# Changing a minibinder against an aminoglycoside phosphotransferase domain-containing protein from Cyanobacteriota

Target sequence: MSQLLIRVIHSIPDGVALIDTVLRHYPIRKVRSCKLYKRGLNDTYLVETEQQRYILRVYRRGWRNKQEIDFELEVLAFLQKQKQPVAYPISRNDGGLTTEIAAPEGTRYVAVFSYAPGRAVNENLDGIKSYRLGEALAKIHQTLDEFKSHFTRPALNSDYLLDWSIQAITPLYQH

Starting binder sequence: MRYPYYAFFFPDDGGDTYFYAYFPRKDGKAILLRFTLPYVDDDDDDEPYLHVEDVKEVDFDDDDE

All structures and binding effects here are model predictions, and experiments might show something different.

## Round 1: K56W

Binder Lys56, in strand 4, only grazes target Arg64 and Phe71. Is it true that K56W would leave predicted binding unaffected?

Result: No, predicted binding rises. Trp56 rests against target Arg64, and binder Asp54 gains a hydrogen bond to target Trp63. The broad ring probably suits arginine better than another positive charge does. This variant becomes the parent sequence.

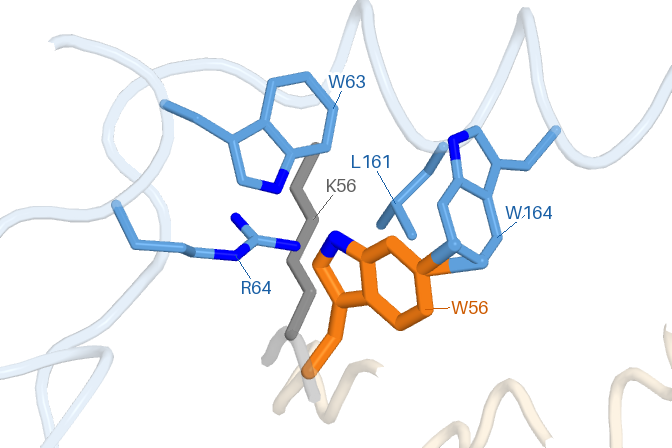
K56W near target Trp63, Arg64 and Trp164, with the old side chain gray, the new one orange and target residues blue. The close-ups each come from a single predicted structure, whose polar contacts are dashed; some don't hold up in repeat predictions, and the text doesn't count them.

## Round 2: F9M/F23Q/L32I/W56Y

Binder Phe23, in strand 2, lies against target Leu137, Ile140, His141 and Leu144. Binder Trp56 meets target Arg64, while the binder's Phe9 and Leu32 make little contact. Say we engineer F9M/F23Q/L32I/W56Y: gain, loss or no real change in predicted binding?

Result: A large loss, so the parent sequence stays. Gln23 hydrogen-bonds to target His141 but leaves Leu137 and Ile140, and Tyr56 moves to target Leu156. A polar group may suit that greasy patch poorly, though no change is isolated.

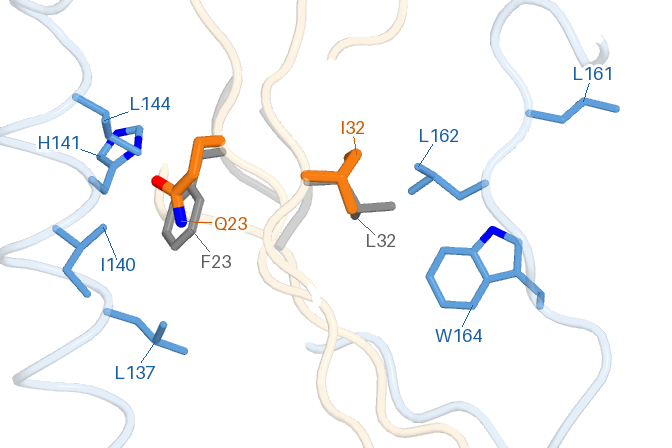
F23Q and L32I with target Leu137, Ile140, His141 and Leu161.

## Round 3: P4A/F19Y/F23L/H51E

Binder Pro4 touches target His141, Phe19 meets target Leu125 and Leu133, Phe23 covers the target's Leu137 patch, and His51 skims target Ile55, Arg57 and Ala87. Is the prediction for P4A/F19Y/F23L/H51E better, worse or a tie?

Result: A tie, and the parent sequence stays. Ala4 and Tyr19 keep their partners, Glu51 remains peripheral, and Leu23 retains only target His141. In this combination, a ring at binder position 23 appears dispensable.

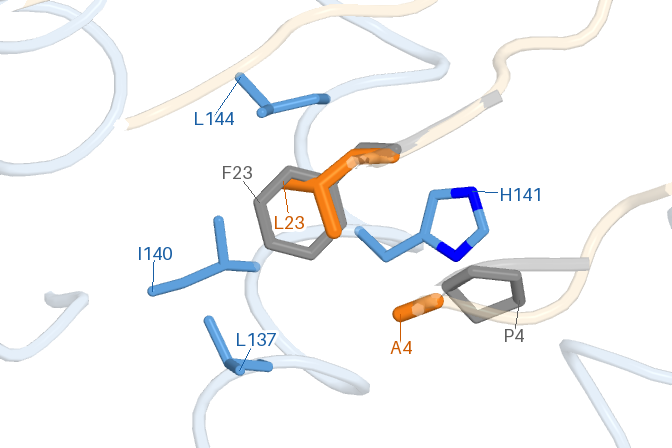
F23L and P4A near target Leu137 and His141, with the old binder laid onto the new pose.

## Round 4: V52W

Binder Val52, in strand 4, touches target Leu76 and hydrogen-bonds through its backbone to target Arg57. Would V52W leave predicted binding unaffected?

Result: No, predicted binding drops sharply, and the change is discarded. The binder cannot be placed reliably, so its new contacts are unknown. Tryptophan is probably too bulky here.

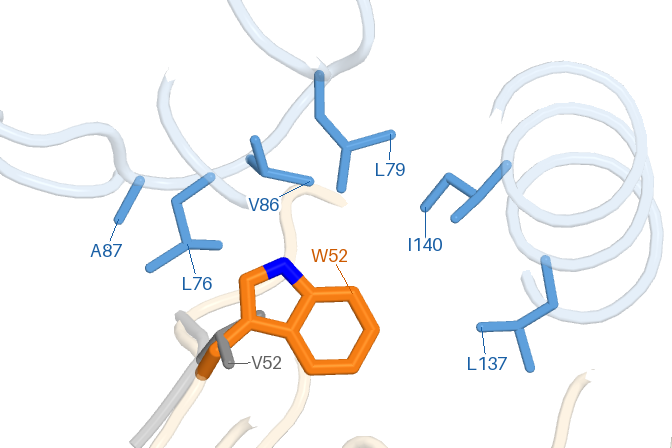
V52W with target Leu76, Leu79, Val86 and Ala87.

## Round 5: V55A

Binder Val55, in strand 4, sits against Phe71, Glu72 and Val75 on a target helix. Say we introduce V55A: is a gain, a loss or no real change expected?

Result: A loss, so valine stays. Ala55 reaches only target Glu72, the binder shifts, and its Thr17 loses backbone pairing with target Val121. A methyl group seems too small to cover this largely hydrophobic surface.

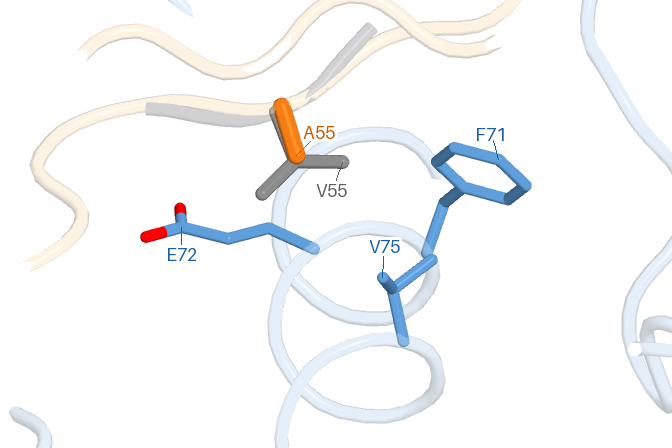
V55A beside target Phe71, Glu72 and Val75.

## Round 6: E57L

Binder Glu57, further along strand 4, contacts target Phe71 and Thr152. Tag the prediction for E57L: better, worse or tie?

Result: Worse, and glutamate is kept. Leu57 holds target Phe71 but loses Thr152. The site may be too exposed to reward a greasy side chain.

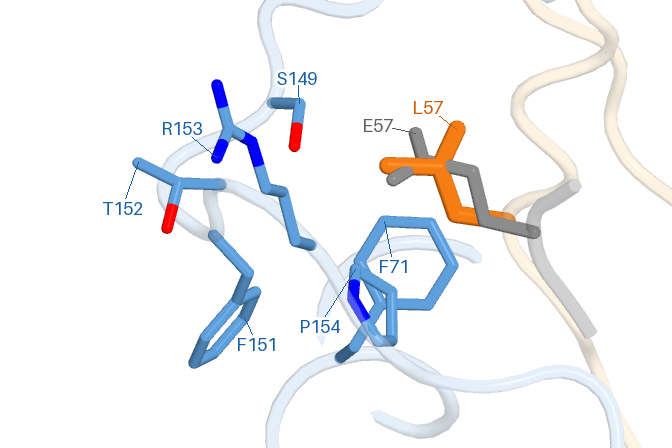
E57L near target Phe71 and Thr152.

## Round 7: R34A

Binder Arg34, in strand 3, just brushes target Leu41. Is it true that R34A would leave predicted binding unaffected?

Result: Yes, essentially unaffected, and the parent sequence stands. Ala34 has no lasting target contact, suggesting that the arginine contributes little.

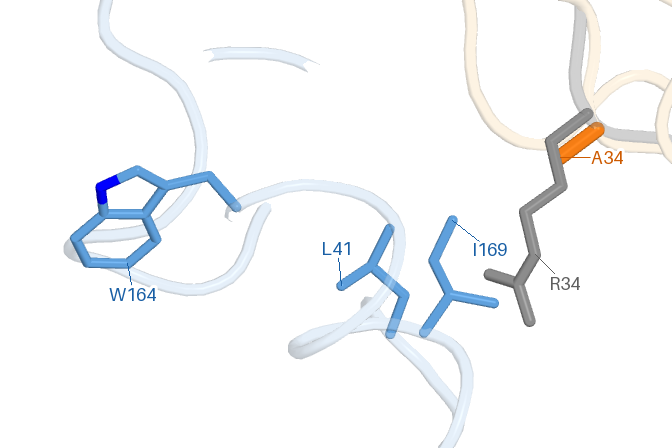
R34A with target Leu41, Trp164 and Ile169.

## Round 8: H51I

Binder His51, in strand 4, lightly touches target Ile55, Arg57 and Ala87. With H51I, does predicted binding show a gain, a loss or no real change?

Result: No real change, so histidine stays. Ile51 meets target Ala116, but binder Pro38 loses that partner and binder Leu50 loses target Val86. These differences may cancel.

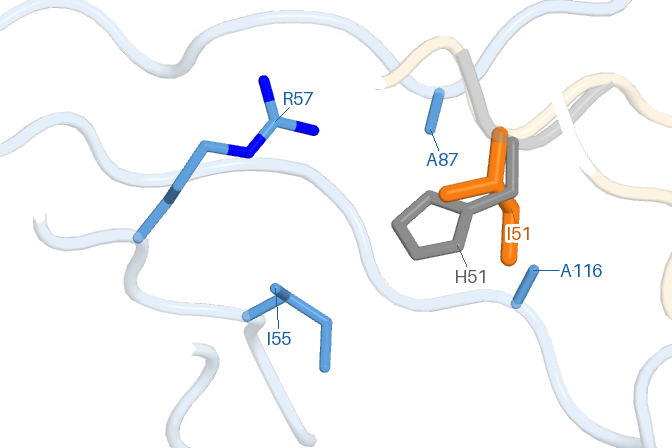
H51I among target Ile55, Arg57, Ala87 and Ala116.

## Round 9: A7Q/P24A/F35M/E53R

Binder Ala7 grazes target Ala168 and Leu172, and Pro24's backbone bonds to target His141. Binder Phe35 touches target Leu133 and Leu137, and Glu53 forms a salt bridge with target Lys38. Is A7Q/P24A/F35M/E53R predicted to be better, worse or tied?

Result: Far worse, and all are discarded. No trustworthy binding arrangement emerges. Arg53 could repel target Lys38, but any of the changes might be responsible.

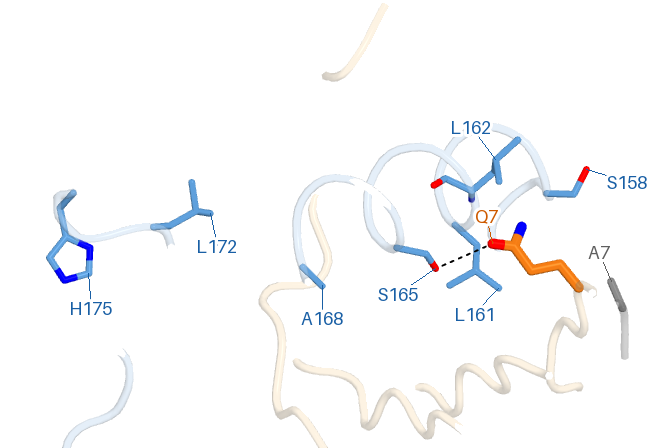
A7Q with target Ser165, Ala168 and Leu172.

## Round 10: P48G

Binder Pro48, early in strand 4, leans on Arg132 and Leu133 of a target helix. Would P48G leave predicted binding unaffected?

Result: No, predicted binding falls steeply, and proline stays. Gly48 leaves the helix and only skims target Pro85. Proline probably supplies both a nonpolar surface and a rigid backbone, and glycine offers neither.

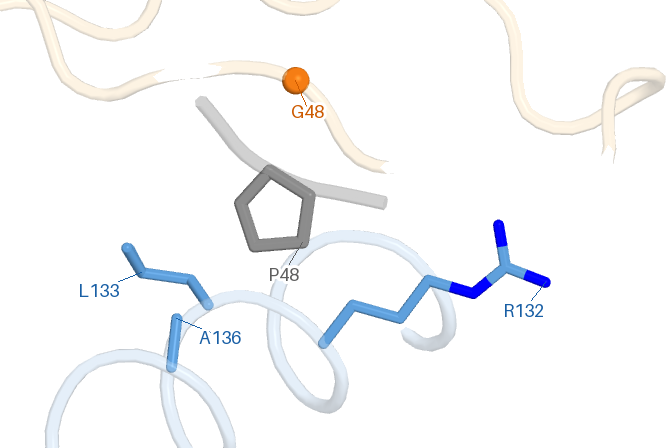
P48G beside target Arg132, Leu133 and Ala136.

## Round 11: F35L/L50M/V55L/E57W

Binder Phe35 touches target Leu133 and Leu137, while Leu50 meets target Val86 and pairs its backbone with Pro85 and Ala87. Binder Val55 and Glu57 share target Phe71. Say we engineer F35L/L50M/V55L/E57W: predicted gain, loss or no real change?

Result: A loss, leaving the parent sequence in place. Leu35 largely withdraws, Met50 reaches target Leu133 and Leu137, and Leu55 and Trp57 keep target Phe71. The binder shifts, perhaps because the reshaped surface fits less well; no single cause is established.

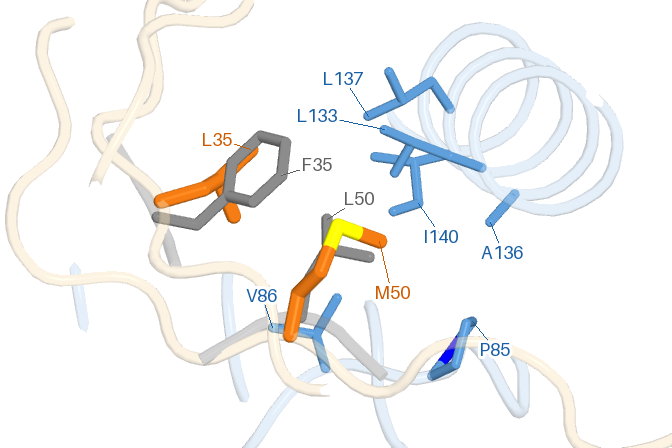
L50M and F35L near target Val86, Leu133 and Leu137.

## Round 12: G15L/R25V/I31L/D46E

Binder Gly15 grazes target Asn122, and Arg25 hydrogen-bonds to the backbone of target Leu144 and Phe147. Binder Ile31 touches target Phe71 and Leu144, and Asp46 forms a salt bridge with target Lys129. Tag the prediction for G15L/R25V/I31L/D46E: better, worse or tie?

Result: Far worse, so none is kept. Leu15 and Leu31 retain their partners, but Val25 loses contact, Glu46 gives up the salt bridge to binder Asp44, and the binder shifts. Valine's inability to replace arginine's hydrogen bonds is one plausible cause.

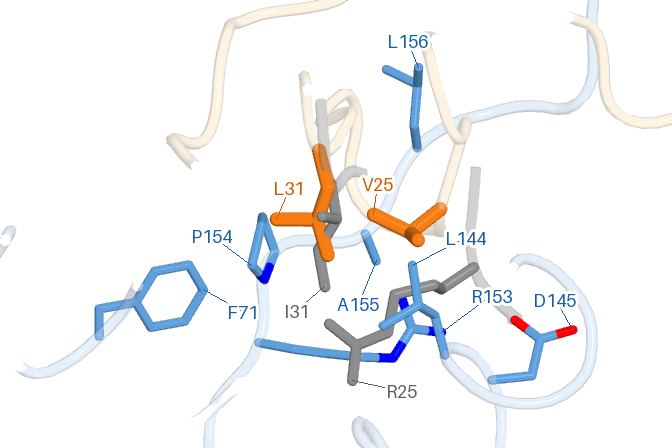
R25V and I31L with target Phe71, Leu144 and Asp145.

## Round 13: F10N/P38Y/Y39M/Y49F

Binder Phe10 touches target Glu123 and Asn124, and Pro38 meets target Ala116 and Gly118. Binder Tyr39 contacts target Lys129 and pairs its backbone with Arg119. Binder Tyr49 covers target Pro85 to Ala87 and Ala116, hydrogen-bonding to Val86 and Ser114. Is it true that F10N/P38Y/Y39M/Y49F would leave predicted binding unaffected?

Result: No, predicted binding rises, and this becomes the parent sequence. Tyr38 spans target Ala116, Arg119 and Ala120, and Met39 keeps its backbone pairing while adding target Val121. Phe49 loses the hydroxyl's bonds but adds target Pro117, and Asn10 makes only light contact. Fuller coverage of this target loop may explain the gain, which belongs to the set as a whole.

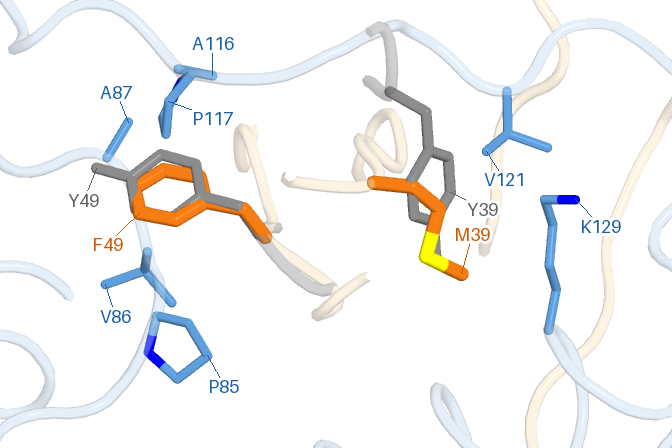
Y49F and Y39M with target Pro85, Ala116, Pro117, Val121 and Lys129.

## Round 14: A7F

Binder Ala7, in strand 1, now touches target Ile166 and Ile169. Say we introduce A7F: is a gain, a loss or no real change expected?

Result: No real change, so alanine stays. Phe7 contacts only target Ile169, suggesting that the extra bulk finds no pocket.

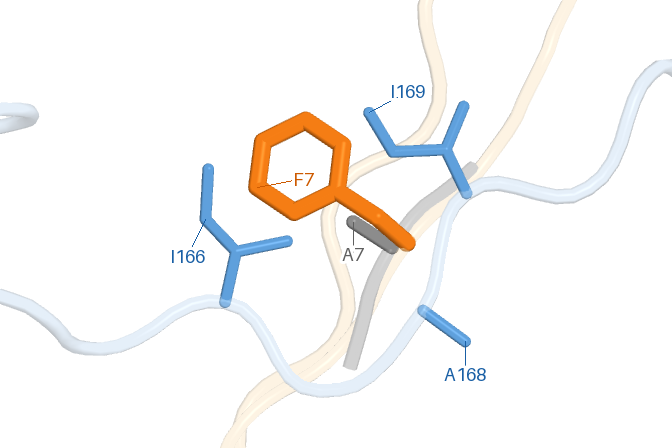
A7F beside target Ile166, Ala168 and Ile169.

## Round 15: L32T

Binder Leu32, in strand 3, rests on target Trp164. Is the prediction for L32T better, worse or a tie?

Result: A tie, and leucine remains. The smaller, more polar Thr32 loses that contact, which therefore seems to matter little.

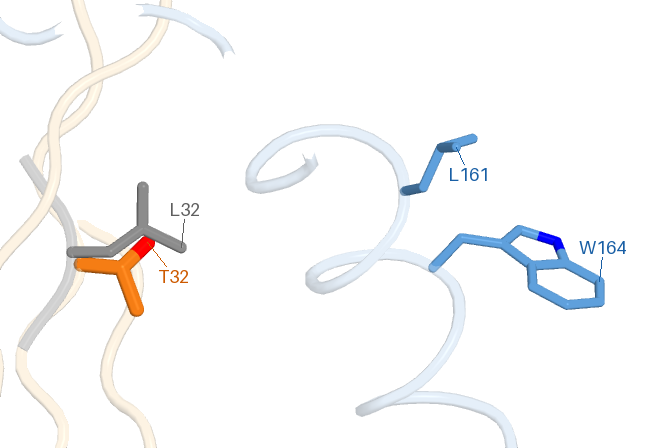
L32T near target Leu161 and Trp164.

## Round 16: Y38Q/V40R/L50H/E57G

Binder Tyr38 and Val40 lie along the target loop from Ala116 to Ala120. Binder Leu50 pairs its backbone with target Pro85 and Ala87, and Glu57 touches target Phe71. Would Y38Q/V40R/L50H/E57G leave predicted binding unaffected?

Result: No, predicted binding drops heavily, and the set is discarded. Gln38 loses target Ala116 and Ala120, while Arg40 and Gly57 make only glancing contacts. His50 keeps the pairing but puts a polar ring against target Val86 and Ile140. Poorer hydrophobic matching is a possible shared cause.

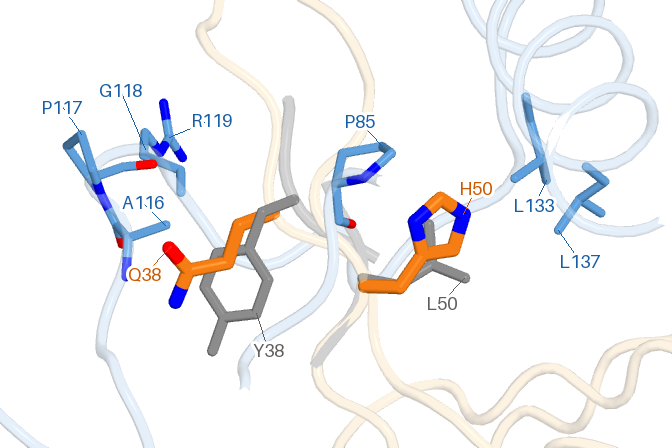
L50H and Y38Q with target Pro85, Ala116, Arg119 and Leu137.

## Round 17: D46G

Binder Asp46, in strand 4, now only brushes target Lys129 and Arg132. With D46G, does predicted binding show a gain, a loss or no real change?

Result: No real change, so the parent sequence stands. Gly46 still grazes target Arg132. The charge seems unnecessary here, perhaps because neighbouring binder residues are also acidic.

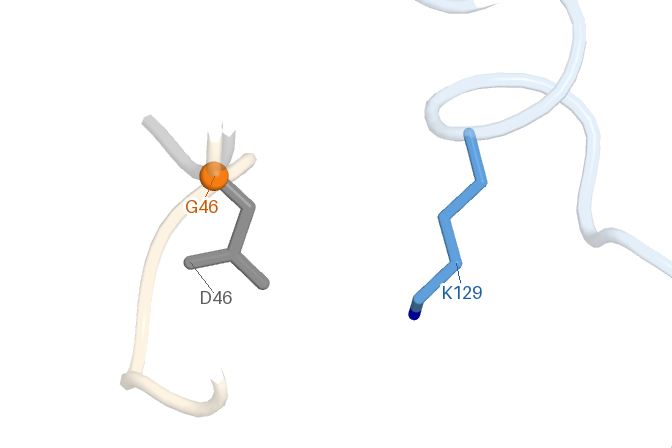
D46G near target Lys129.

## Round 18: D16L/R25N/F35V/P48Q

Binder Asp16 forms a salt bridge with target Lys38, and Arg25 bonds to the backbone of target Leu144 and Phe147. Binder Phe35 touches target Leu133 and Leu137, and Pro48 meets target Arg132, Leu133 and Ala136. Tag the prediction for D16L/R25N/F35V/P48Q: better, worse or tie?

Result: Far worse, and none is kept. The salt bridge disappears, Asn25 and Val35 lose contact, and Gln48 holds only target Arg132, adding a hydrogen bond to its backbone. Losing proline may hurt as in round 10, but the effects cannot be separated.

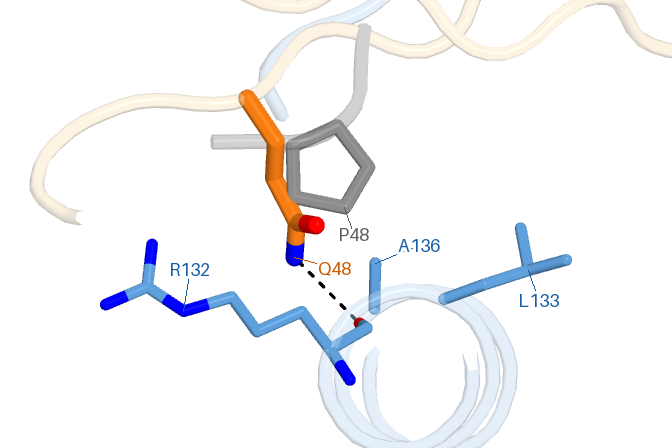
P48Q beside target Arg132, Leu133 and Ala136.

## Round 19: V52Y

Binder Val52 still touches target Leu76, with its backbone bonded to target Arg57. Is it true that V52Y would leave predicted binding unaffected?

Result: No, predicted binding falls sharply, so valine stays. Tyr52 keeps both contacts and reaches target Glu72, Ala87 and Phe113, while binder Asp54 loses its bond to target Trp63. As with tryptophan, a large ring probably crowds the site despite touching more of it.

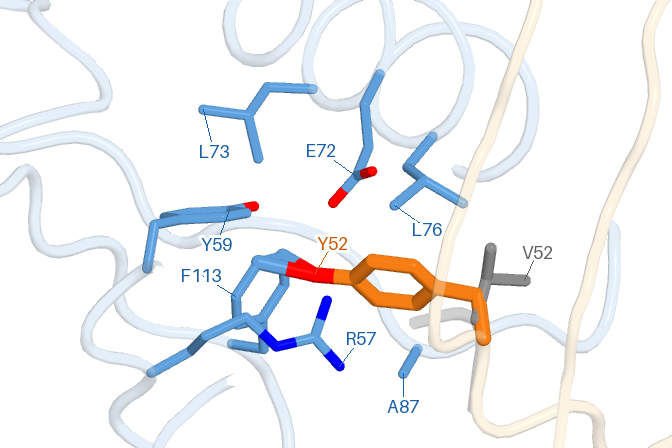
V52Y among target Arg57, Glu72, Leu76, Ala87 and Phe113.

## The best design

The best design comes from round 13 and carries F10N/P38Y/Y39M/Y49F/K56W. Its predicted binding is far better than the starting binder's, and its interface is modelled with confidence.

Final binder sequence: MRYPYYAFFNPDDGGDTYFYAYFPRKDGKAILLRFTLYMVDDDDDDEPFLHVEDVWEVDFDDDDE

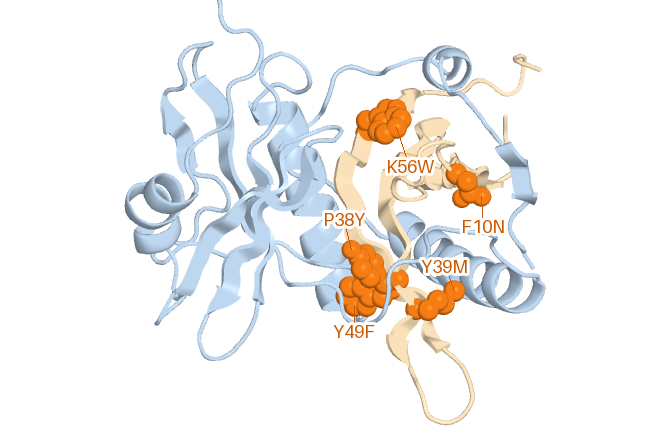
The whole final complex, with the target pale blue, the binder pale orange and side chains that differ from the start as orange spheres.

## What this target wants from a binder

The predictions favor a binder that pairs its backbone with the target's, notably at binder positions 6, 8, 37, 39 and 50, and covers the target helix from Leu133 to Leu144 with hydrophobic side chains such as Phe19, Phe23 and Phe35.

Single changes give the clearest guidance for the binder: rigid proline at 48, compact valine at 52, more bulk than alanine at 55, tryptophan over lysine at 56, and glutamate over leucine at 57. In the final model, Trp56 lies against target Leu156, Tyr160 and Trp164.

Grouped changes, less conclusively, favor binder Tyr38, Met39 and Phe49 along the target's Ala116 to Val121 loop, Arg25 for backbone hydrogen bonds, and acids at 16 and 53 facing target Lys38. Binder positions 7, 32, 34, 46 and 51 tolerate the single changes tried.

The predictions argue most strongly against large aromatic rings at binder position 52 and glycine at 48, and more tentatively against polar side chains at 23 and 50.